The starting design is a nanobody of 114 residues, modelled against a DUF1508 domain-containing protein, where it lies across a helix and the neighbouring loops.

Target sequence: MGKFAIKPTNDGKYMFNLIANNNQVICTSQTYTSVANCKVGAESVRKNCAVDVEDQTVEGYEVLKNPKYEMYTDAGGKYRFRLKASNGEIVAASQAYADKASCLKGIRSIGSHAPDAEIVVIEPEE

Starting nanobody: QVQLVESGGGLVQAEGSLRLSCLVSGDIDDDAIIGWYRQAPGKQREFVARINFNGKILYADSVRGRFTISKDNSKKTLYLQMGSLQPEDTAVYYCRLLDEGIYWGQGTQVTVSS

Backbone model:
Amino acid sequence: MGKFAIKPTNDGKYMFNLIANNNQVICTSQTYTSVANCKVGAESVRKNCAVDVEDQTVEGYEVLKNPKYEMYTDAGGKYRFRLKASNGEIVAASQAYADKASCLKGIRSIGSHAPDAEIVVIEPEE
Amino acid sequence: QVQLVESGGGLVQAEGSLRLSCLVSGDIDDDAIIGWYRQAPGKQREFVARINFNGKILYADSVRGRFTISKDNSKKTLYLQMGSLQPEDTAVYYCRLLDEGIYWGQGTQVTVSS
Repeated sequence: MGKFAIKPTNDGKYMFNLIANNNQVICTSQTYTSVANCKVGAESVRKNCAVDVEDQTVEGYEVLKNPKYEMYTDAGGKYRFRLKASNGEIVAASQAYADKASCLKGIRSIGSHAPDAEIVVIEPEE
Repeated sequence: QVQLVESGGGLVQAEGSLRLSCLVSGDIDDDAIIGWYRQAPGKQREFVARINFNGKILYADSVRGRFTISKDNSKKTLYLQMGSLQPEDTAVYYCRLLDEGIYWGQGTQVTVSS
């Protein structure tokens, strides 16, 4: 069973990771100013995890309306995805993948884990 | 070569039922995800239902309780049983496989008359 793990960042903000059953990080959120907003972001990933994929790596690709996954190549030539909510906000982003198939596996992993993933807040020690 | 062929569309009156089929051919990974999408005239293609690799089923809110997705692995066929159909369900319905690539069928037209 996967989980959304909310943790503090060094700048006093919060972020979450979606973590697979094997403890691998599937995707990472933007930073949020509060735990409450971070939870809203995690719920947005849960709500939007099954949306279509805009494959920007294909010349002349069809531009989709939000919400959507965008799959693209970064400046280093690696594959990445991001998940956009209906308002265009990026609610999840991937790490770099060496090939498209691995990137698509990451997207499949969000769809498999997010719907019933528990939201867990990781409190820092005092 | 992965191929997806939809069938079962047609014209049906409101409150009617249809069953769509999607025949899958080719080699696919056992963690592949397969499902149904639809595109109404003038609208973007939208999610309807899918079966994730662990067997977990997801439905769009607009069809939950009315549509049932299922598959028969021996026949390599994905089904969408559509009940309580309304004119708003009129669309081209597509089977989609997310595997080492994104594969779409050519679609089957469903038209629901009032």

Residues are numbered sequentially along each chain, not by an antibody scheme. All three of the binder's complementarity-determining regions (CDRs) reach the target. In CDR1, D31 and I33 meet the target's R108. In CDR2, F53 rests on the target's S112 and K56 pairs with its D116. In CDR3, L98 and I102 lie against the target's L104. The framework joins in too, with Y37 and F47 at the target's A50 and Q44 at its L64 and K65.

Every structure and outcome here comes from computational prediction, and no binding has been measured. Each candidate adds one mutation to the best design so far and is compared with that design.

## D to G at position 99

The binder's D99, in CDR3, has a backbone hydrogen bond with the target's R108. Is changing it to glycine expected to increase affinity?

No change is expected. G99 makes the same bond, which suggests that the aspartate side chain adds little in this setting. The starting design stays in place.

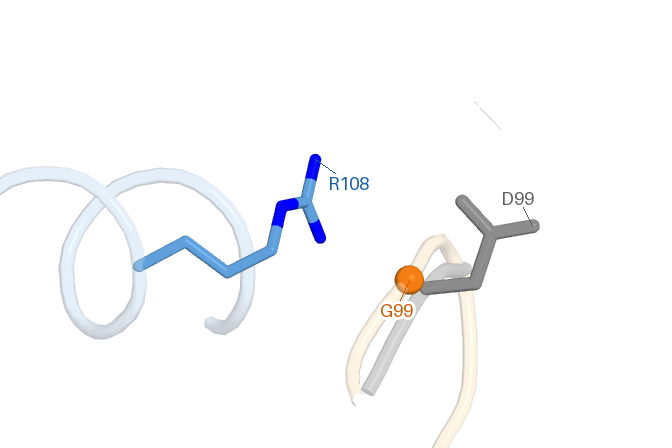
D to G at position 99, with the old side chain in gray, the new residue in orange and the target's R108 in blue. In every panel, a dashed line is a polar contact in that particular model; the text counts only contacts that most of the models share.

## R to K at position 50

In CDR2, the binder's R50 leans against the target's A50. Does a candidate with lysine here retain less affinity?

Yes, it is predicted to retain less. K50 still touches that alanine and is still positive, so the contacts do not explain the loss. Arginine's broader tip, with its extra hydrogen bond donors, may suit the site better, and R50 stays.

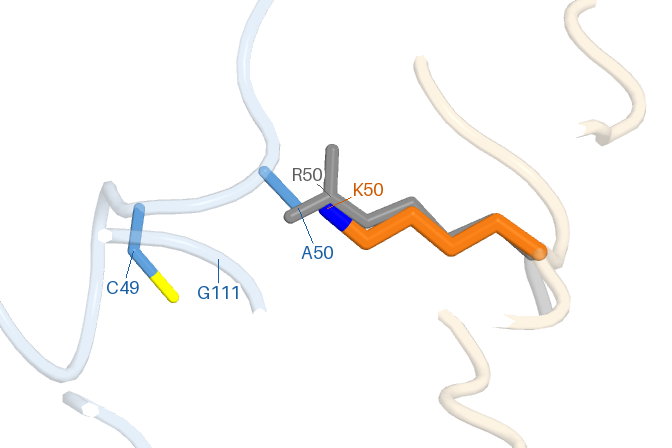
R to K at position 50, beside the target's C49, A50 and G111.

## L to W at position 98

The binder's L98, in CDR3, nestles against L104 and R108 on the target's helix. Is a tryptophan there predicted to bind more strongly?

No, it appears to bind far more weakly, and the nanobody no longer has a reliable placement on the target. Tryptophan is hydrophobic like leucine, but its rigid double ring is probably too large for this spot.

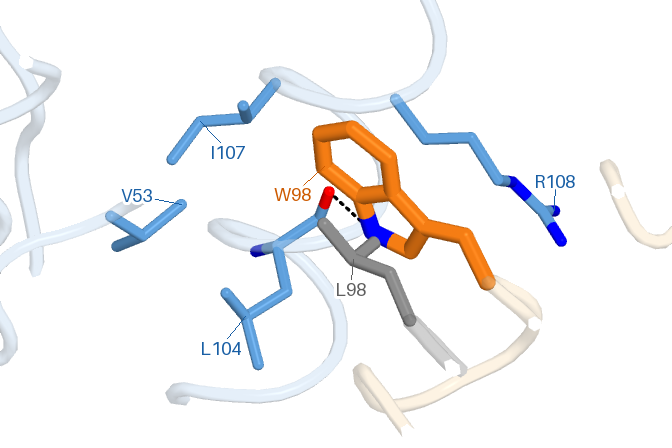
L to W at position 98, among the target's V53, L104, I107 and R108.

## L to R at position 98

Arginine puts a long, charged side chain where the same leucine meets the target's L104 and R108. Does binding survive intact?

No, predicted binding weakens greatly, and the modelled complex becomes uncertain. A likely reason is that the positive charge lands on a nonpolar patch, close to the target's own positive R108.

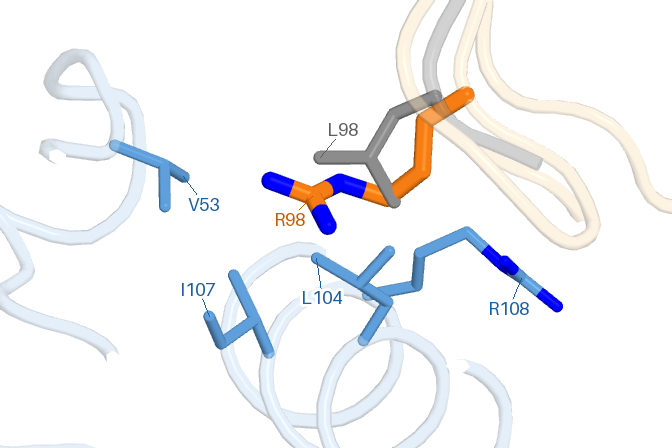
L to R at position 98, laid onto the earlier design's pose with the target's V53, L104, I107 and R108.

## G to Y at position 101

The binder's G101, in CDR3, only grazes the target's L104. Should we expect tyrosine here to raise affinity?

No, a decrease is expected. The candidate's position is too uncertain for its contacts to be read. A bulky ring may crowd the interface or disturb the shape of the loop.

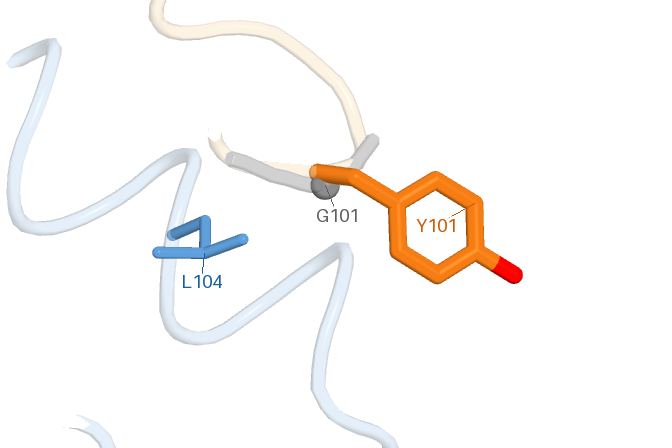
G to Y at position 101, next to the target's L104.

## D to F at position 29

In CDR1, the binder's D29 is just within reach of the target's R108. Does a phenylalanine variant hold less affinity than the best design so far?

Yes, much less is predicted, and no dependable arrangement of the two proteins emerges. Charges attract at a distance, so the aspartate may contribute more than its slight contact suggests.

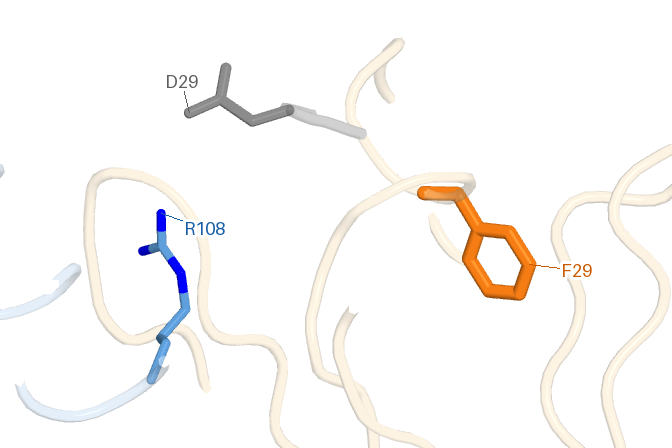
D to F at position 29, overlaid on the earlier design's pose near the target's R108.

## D to T at position 31

The binder's D31 holds the target's R108 through a salt bridge and a backbone hydrogen bond. Is a candidate with threonine here predicted to bind more strongly?

No, it appears to bind more weakly, and how it docks is unclear. Threonine is neutral and cannot form a salt bridge, which plausibly accounts for the loss.

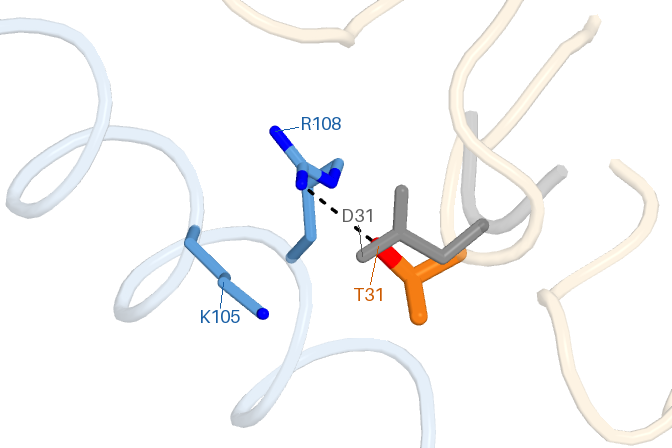
D to T at position 31, with the target's K105 and R108.

## L to Q at position 98

Glutamine is uncharged and fairly close in size to the binder's L98, which sits on the target's L104 and R108. Does binding come through this mutation intact?

No, modelled binding falls sharply, leaving no trustworthy picture of the interface. Similar size seems insufficient: a polar amide is costly to bury against a nonpolar surface.

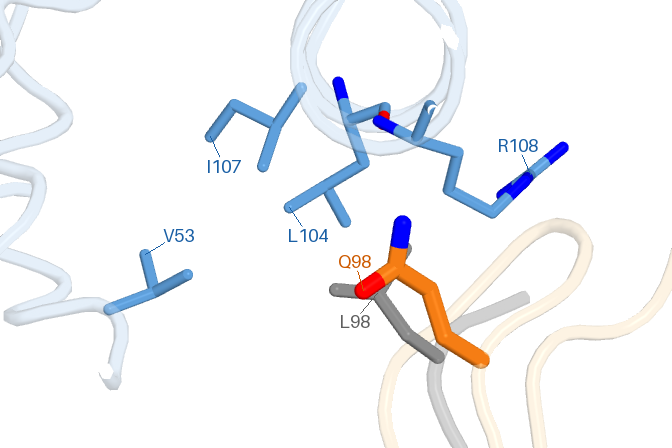
L to Q at position 98, laid onto the earlier design's pose among the target's V53, L104, I107 and R108.

## D to Y at position 29

This candidate puts tyrosine in place of the binder's D29, at the fringe of the target's R108. Is affinity expected to increase?

No, it is expected to decrease, and the nanobody's placement is again doubtful. Tyrosine does less harm than phenylalanine, but both add bulk and remove a negative charge, and either change could be responsible.

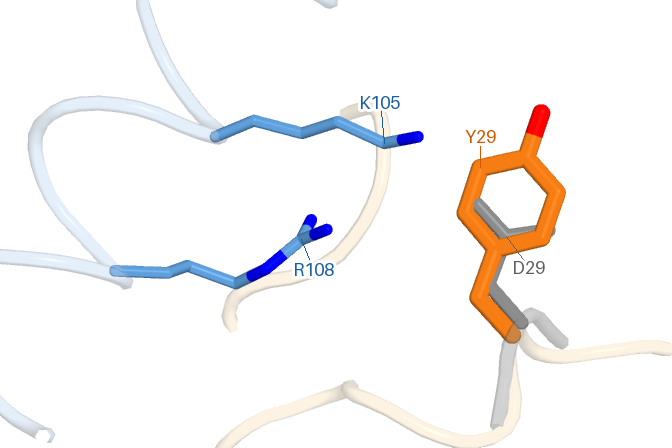
D to Y at position 29, with the target's K105 and R108.

## L to E at position 98

Glutamate brings a negative charge to where the binder's L98 touches the target's L104 and R108. Does this candidate retain less affinity?

Yes, far less is predicted, with no credible bound structure. Any attraction to the target's R108 is apparently outweighed by losing the hydrophobic contact and burying a charge. The starting design is still the best design so far.

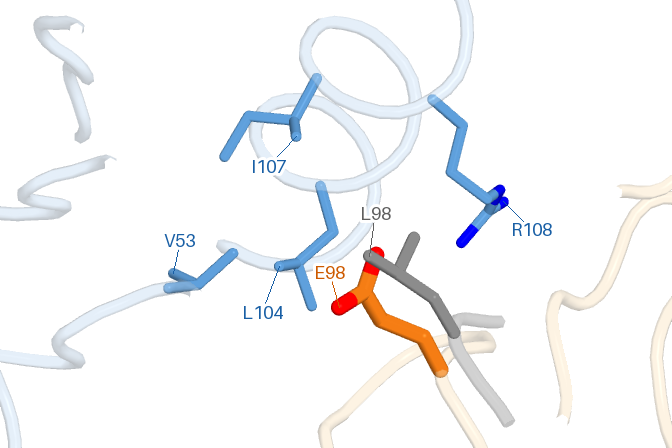
L to E at position 98, among the target's V53, L104, I107 and R108.

## D to E at position 31

The binder's D31 has a salt bridge and a backbone hydrogen bond with the target's R108. Is glutamate, the same charge on a chain one carbon longer, predicted to bind more strongly?

Yes, it appears to bind far more strongly. E31 keeps the salt bridge, though not the backbone bond. Elsewhere, the binder's D29 gains its own salt bridge to the target's R108, I33 reaches the target's G111, and E100 settles against the target's K105. The binder's R96 loses its salt bridge with the target's D52, and D99 loses its backbone bond to R108.

The extra reach probably lets CDR1 settle so that its acids share the arginine. E31 is carried forward.

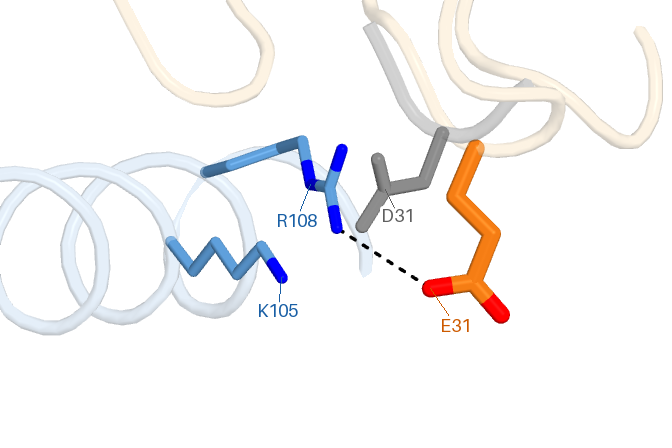
D to E at position 31, with the target's K105 and R108.

## D to G at position 99, alongside E31

The binder's D99 now only brushes the target's L104, K105 and R108. Does binding survive a change to glycine in this setting?

No, it is predicted to weaken. G99 and E31 make backbone hydrogen bonds to the target's R108, E31 adds a salt bridge to its K105, and N52 meets its S112. However, the binder's I33 and E100 lose their packing on the target's G111 and K105, respectively.

That lost packing, or a floppier loop, may outweigh the gains, though the contacts give no clear answer. A mutation that was neutral earlier is now unfavorable, and D99 stays.

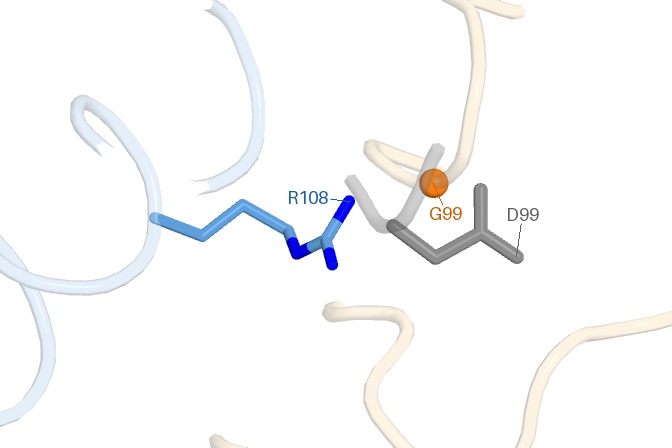
D to G at position 99, beside the target's R108.

## G to N at position 101

The binder's G101 makes only glancing contact with the target's L104. Does an asparagine variant retain less affinity than the best design so far?

No, it is predicted to hold more. N101 has the same marginal contact, so the interface offers no obvious explanation. Asparagine is smaller than tyrosine and readily adopts backbone angles typical of glycine, so it may steady the turn without crowding it. N101 is kept along with E31.

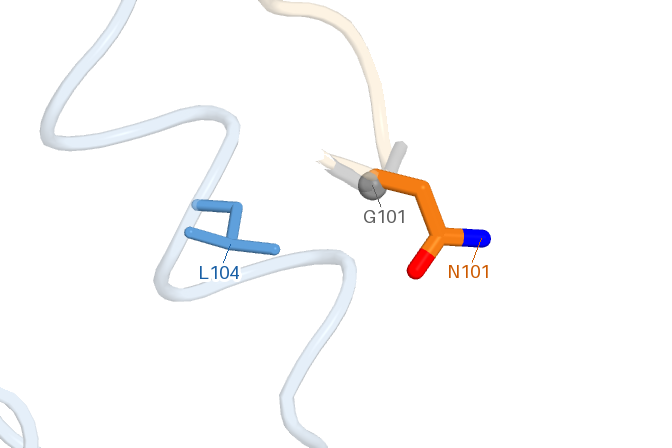
G to N at position 101, next to the target's L104.

## I to L at position 33

In CDR1, the binder's I33 lies against the target's R108 and G111. Is its isomer leucine predicted to give stronger binding?

Yes, binding appears stronger. L33 keeps those contacts and extends to the target's S112. The binder's L58 also comes to rest on the target's P115, while R50 stops packing against the target's G111. Leucine branches farther from the backbone, which may let it follow the helix more closely. L33 joins E31 and N101.

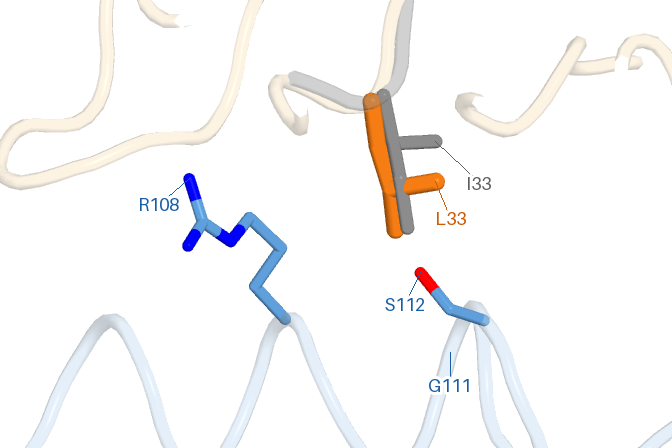
I to L at position 33, against the target's R108, G111 and S112.

## L to R at position 33

The binder's L33 now spans the target's R108, G111 and S112. Does binding stay intact with arginine in its place?

No, computed binding weakens severely, and the nanobody cannot be placed with confidence. Arginine is probably too long for this space, and it brings a positive charge up against the target's R108. L33 stays.

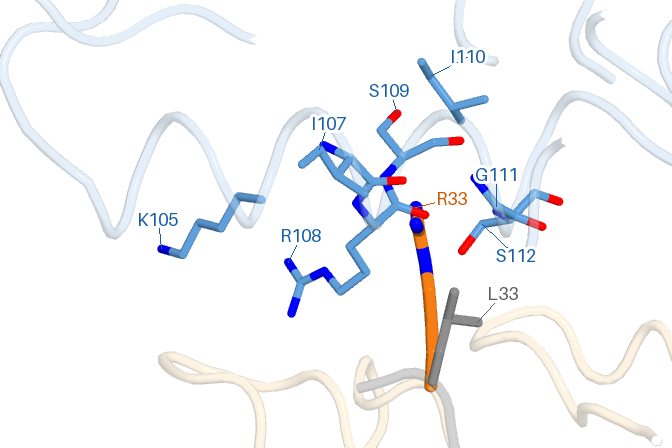
L to R at position 33, overlaid on the earlier design's pose with target residues including R108, G111 and S112.

## L to W at position 98, alongside E31, L33 and N101

In the best design so far, L98 contacts the target's L104, I107 and R108. Is tryptophan expected to increase affinity in this setting?

No, a large decrease is expected. W98 keeps those contacts, reaches the target's V53 and donates a hydrogen bond to the backbone of its L104. The binder's R50 regains packing on the target's G111, and D99 its backbone bond to the target's R108.

But the binder's L33, E100 and I102 lose their packing on the target's G111, A101 and V53, respectively. The big ring seems to win its own contacts by displacing its neighbours, and L98 stays.

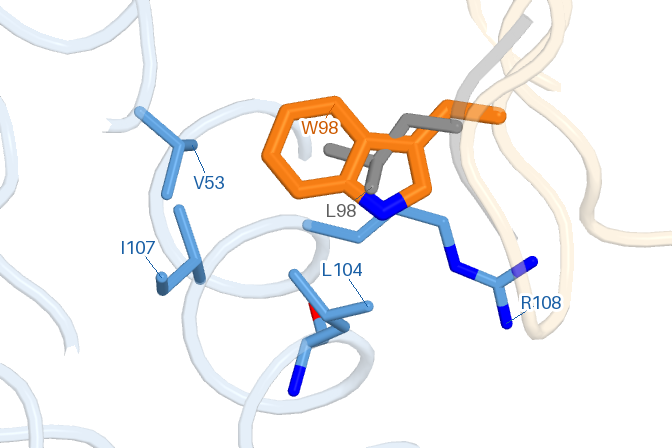
L to W at position 98, among the target's V53, L104, I107 and R108.

## N to R at position 52

In CDR2, the binder's N52 rests on the target's S112 and hydrogen bonds to its backbone. Does a candidate with arginine here retain less affinity?

No, it is predicted to retain about the same. R52 still touches the target's S112 but lacks the hydrogen bond, and the binder's E100 loses its packing and salt bridge with the target's K105. The contacts do not show why these losses cost so little. With no gain, N52 stays.

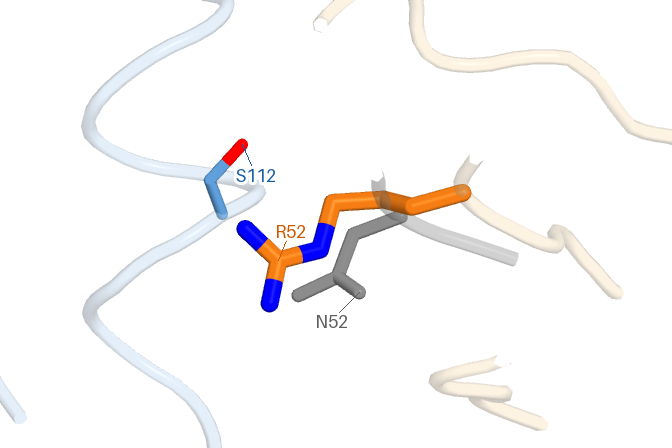
N to R at position 52, beside the target's S112.

## The resulting design and what the target favors

The best design overall carries D to E at position 31, I to L at position 33 and G to N at position 101. It is predicted to bind far more strongly than the starting design, and its interface is modelled with confidence.

Final nanobody: QVQLVESGGGLVQAEGSLRLSCLVSGDIDDEALIGWYRQAPGKQREFVARINFNGKILYADSVRGRFTISKDNSKKTLYLQMGSLQPEDTAVYYCRLLDENIYWGQGTQVTVSS

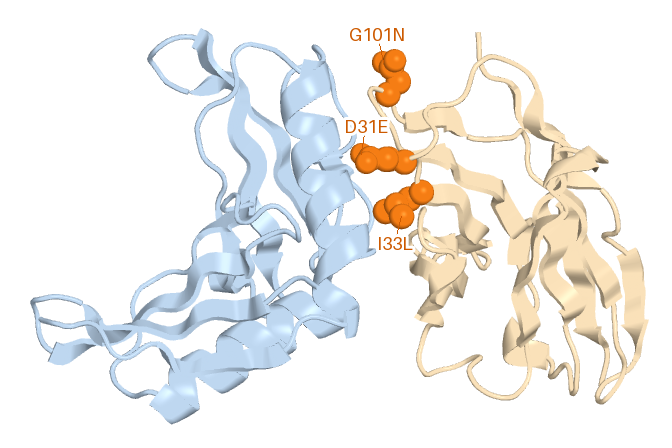
The whole final complex, with the target in pale blue, the binder in pale orange and the side chains that differ from the start as orange spheres.

The predictions favor a binder organized around the target's R108, with acids for its charge and medium-sized hydrophobic side chains alongside. The binder's D29 and E31 supply the acids, with glutamate much preferred to aspartate at position 31. Leucine is the best residue tried at position 33, where it covers the target's R108, G111 and S112, and at position 98, where it covers the target's L104, I107 and R108.

Around that core, the predictions prefer arginine to lysine at binder position 50, asparagine at 101 and, once E31 is present, aspartate to glycine at 99. Position 52 accepts asparagine or arginine. The binder's K56 and E100 form salt bridges with the target's D116 and K105, and the framework meets the target's loops, though none of these positions was mutated.

The predictions argue against aromatic rings at binder position 29, tyrosine at 101 and trading the acid at 31 for threonine. They argue strongly against arginine at 33, and against a bulky, polar or charged replacement for the leucine at 98.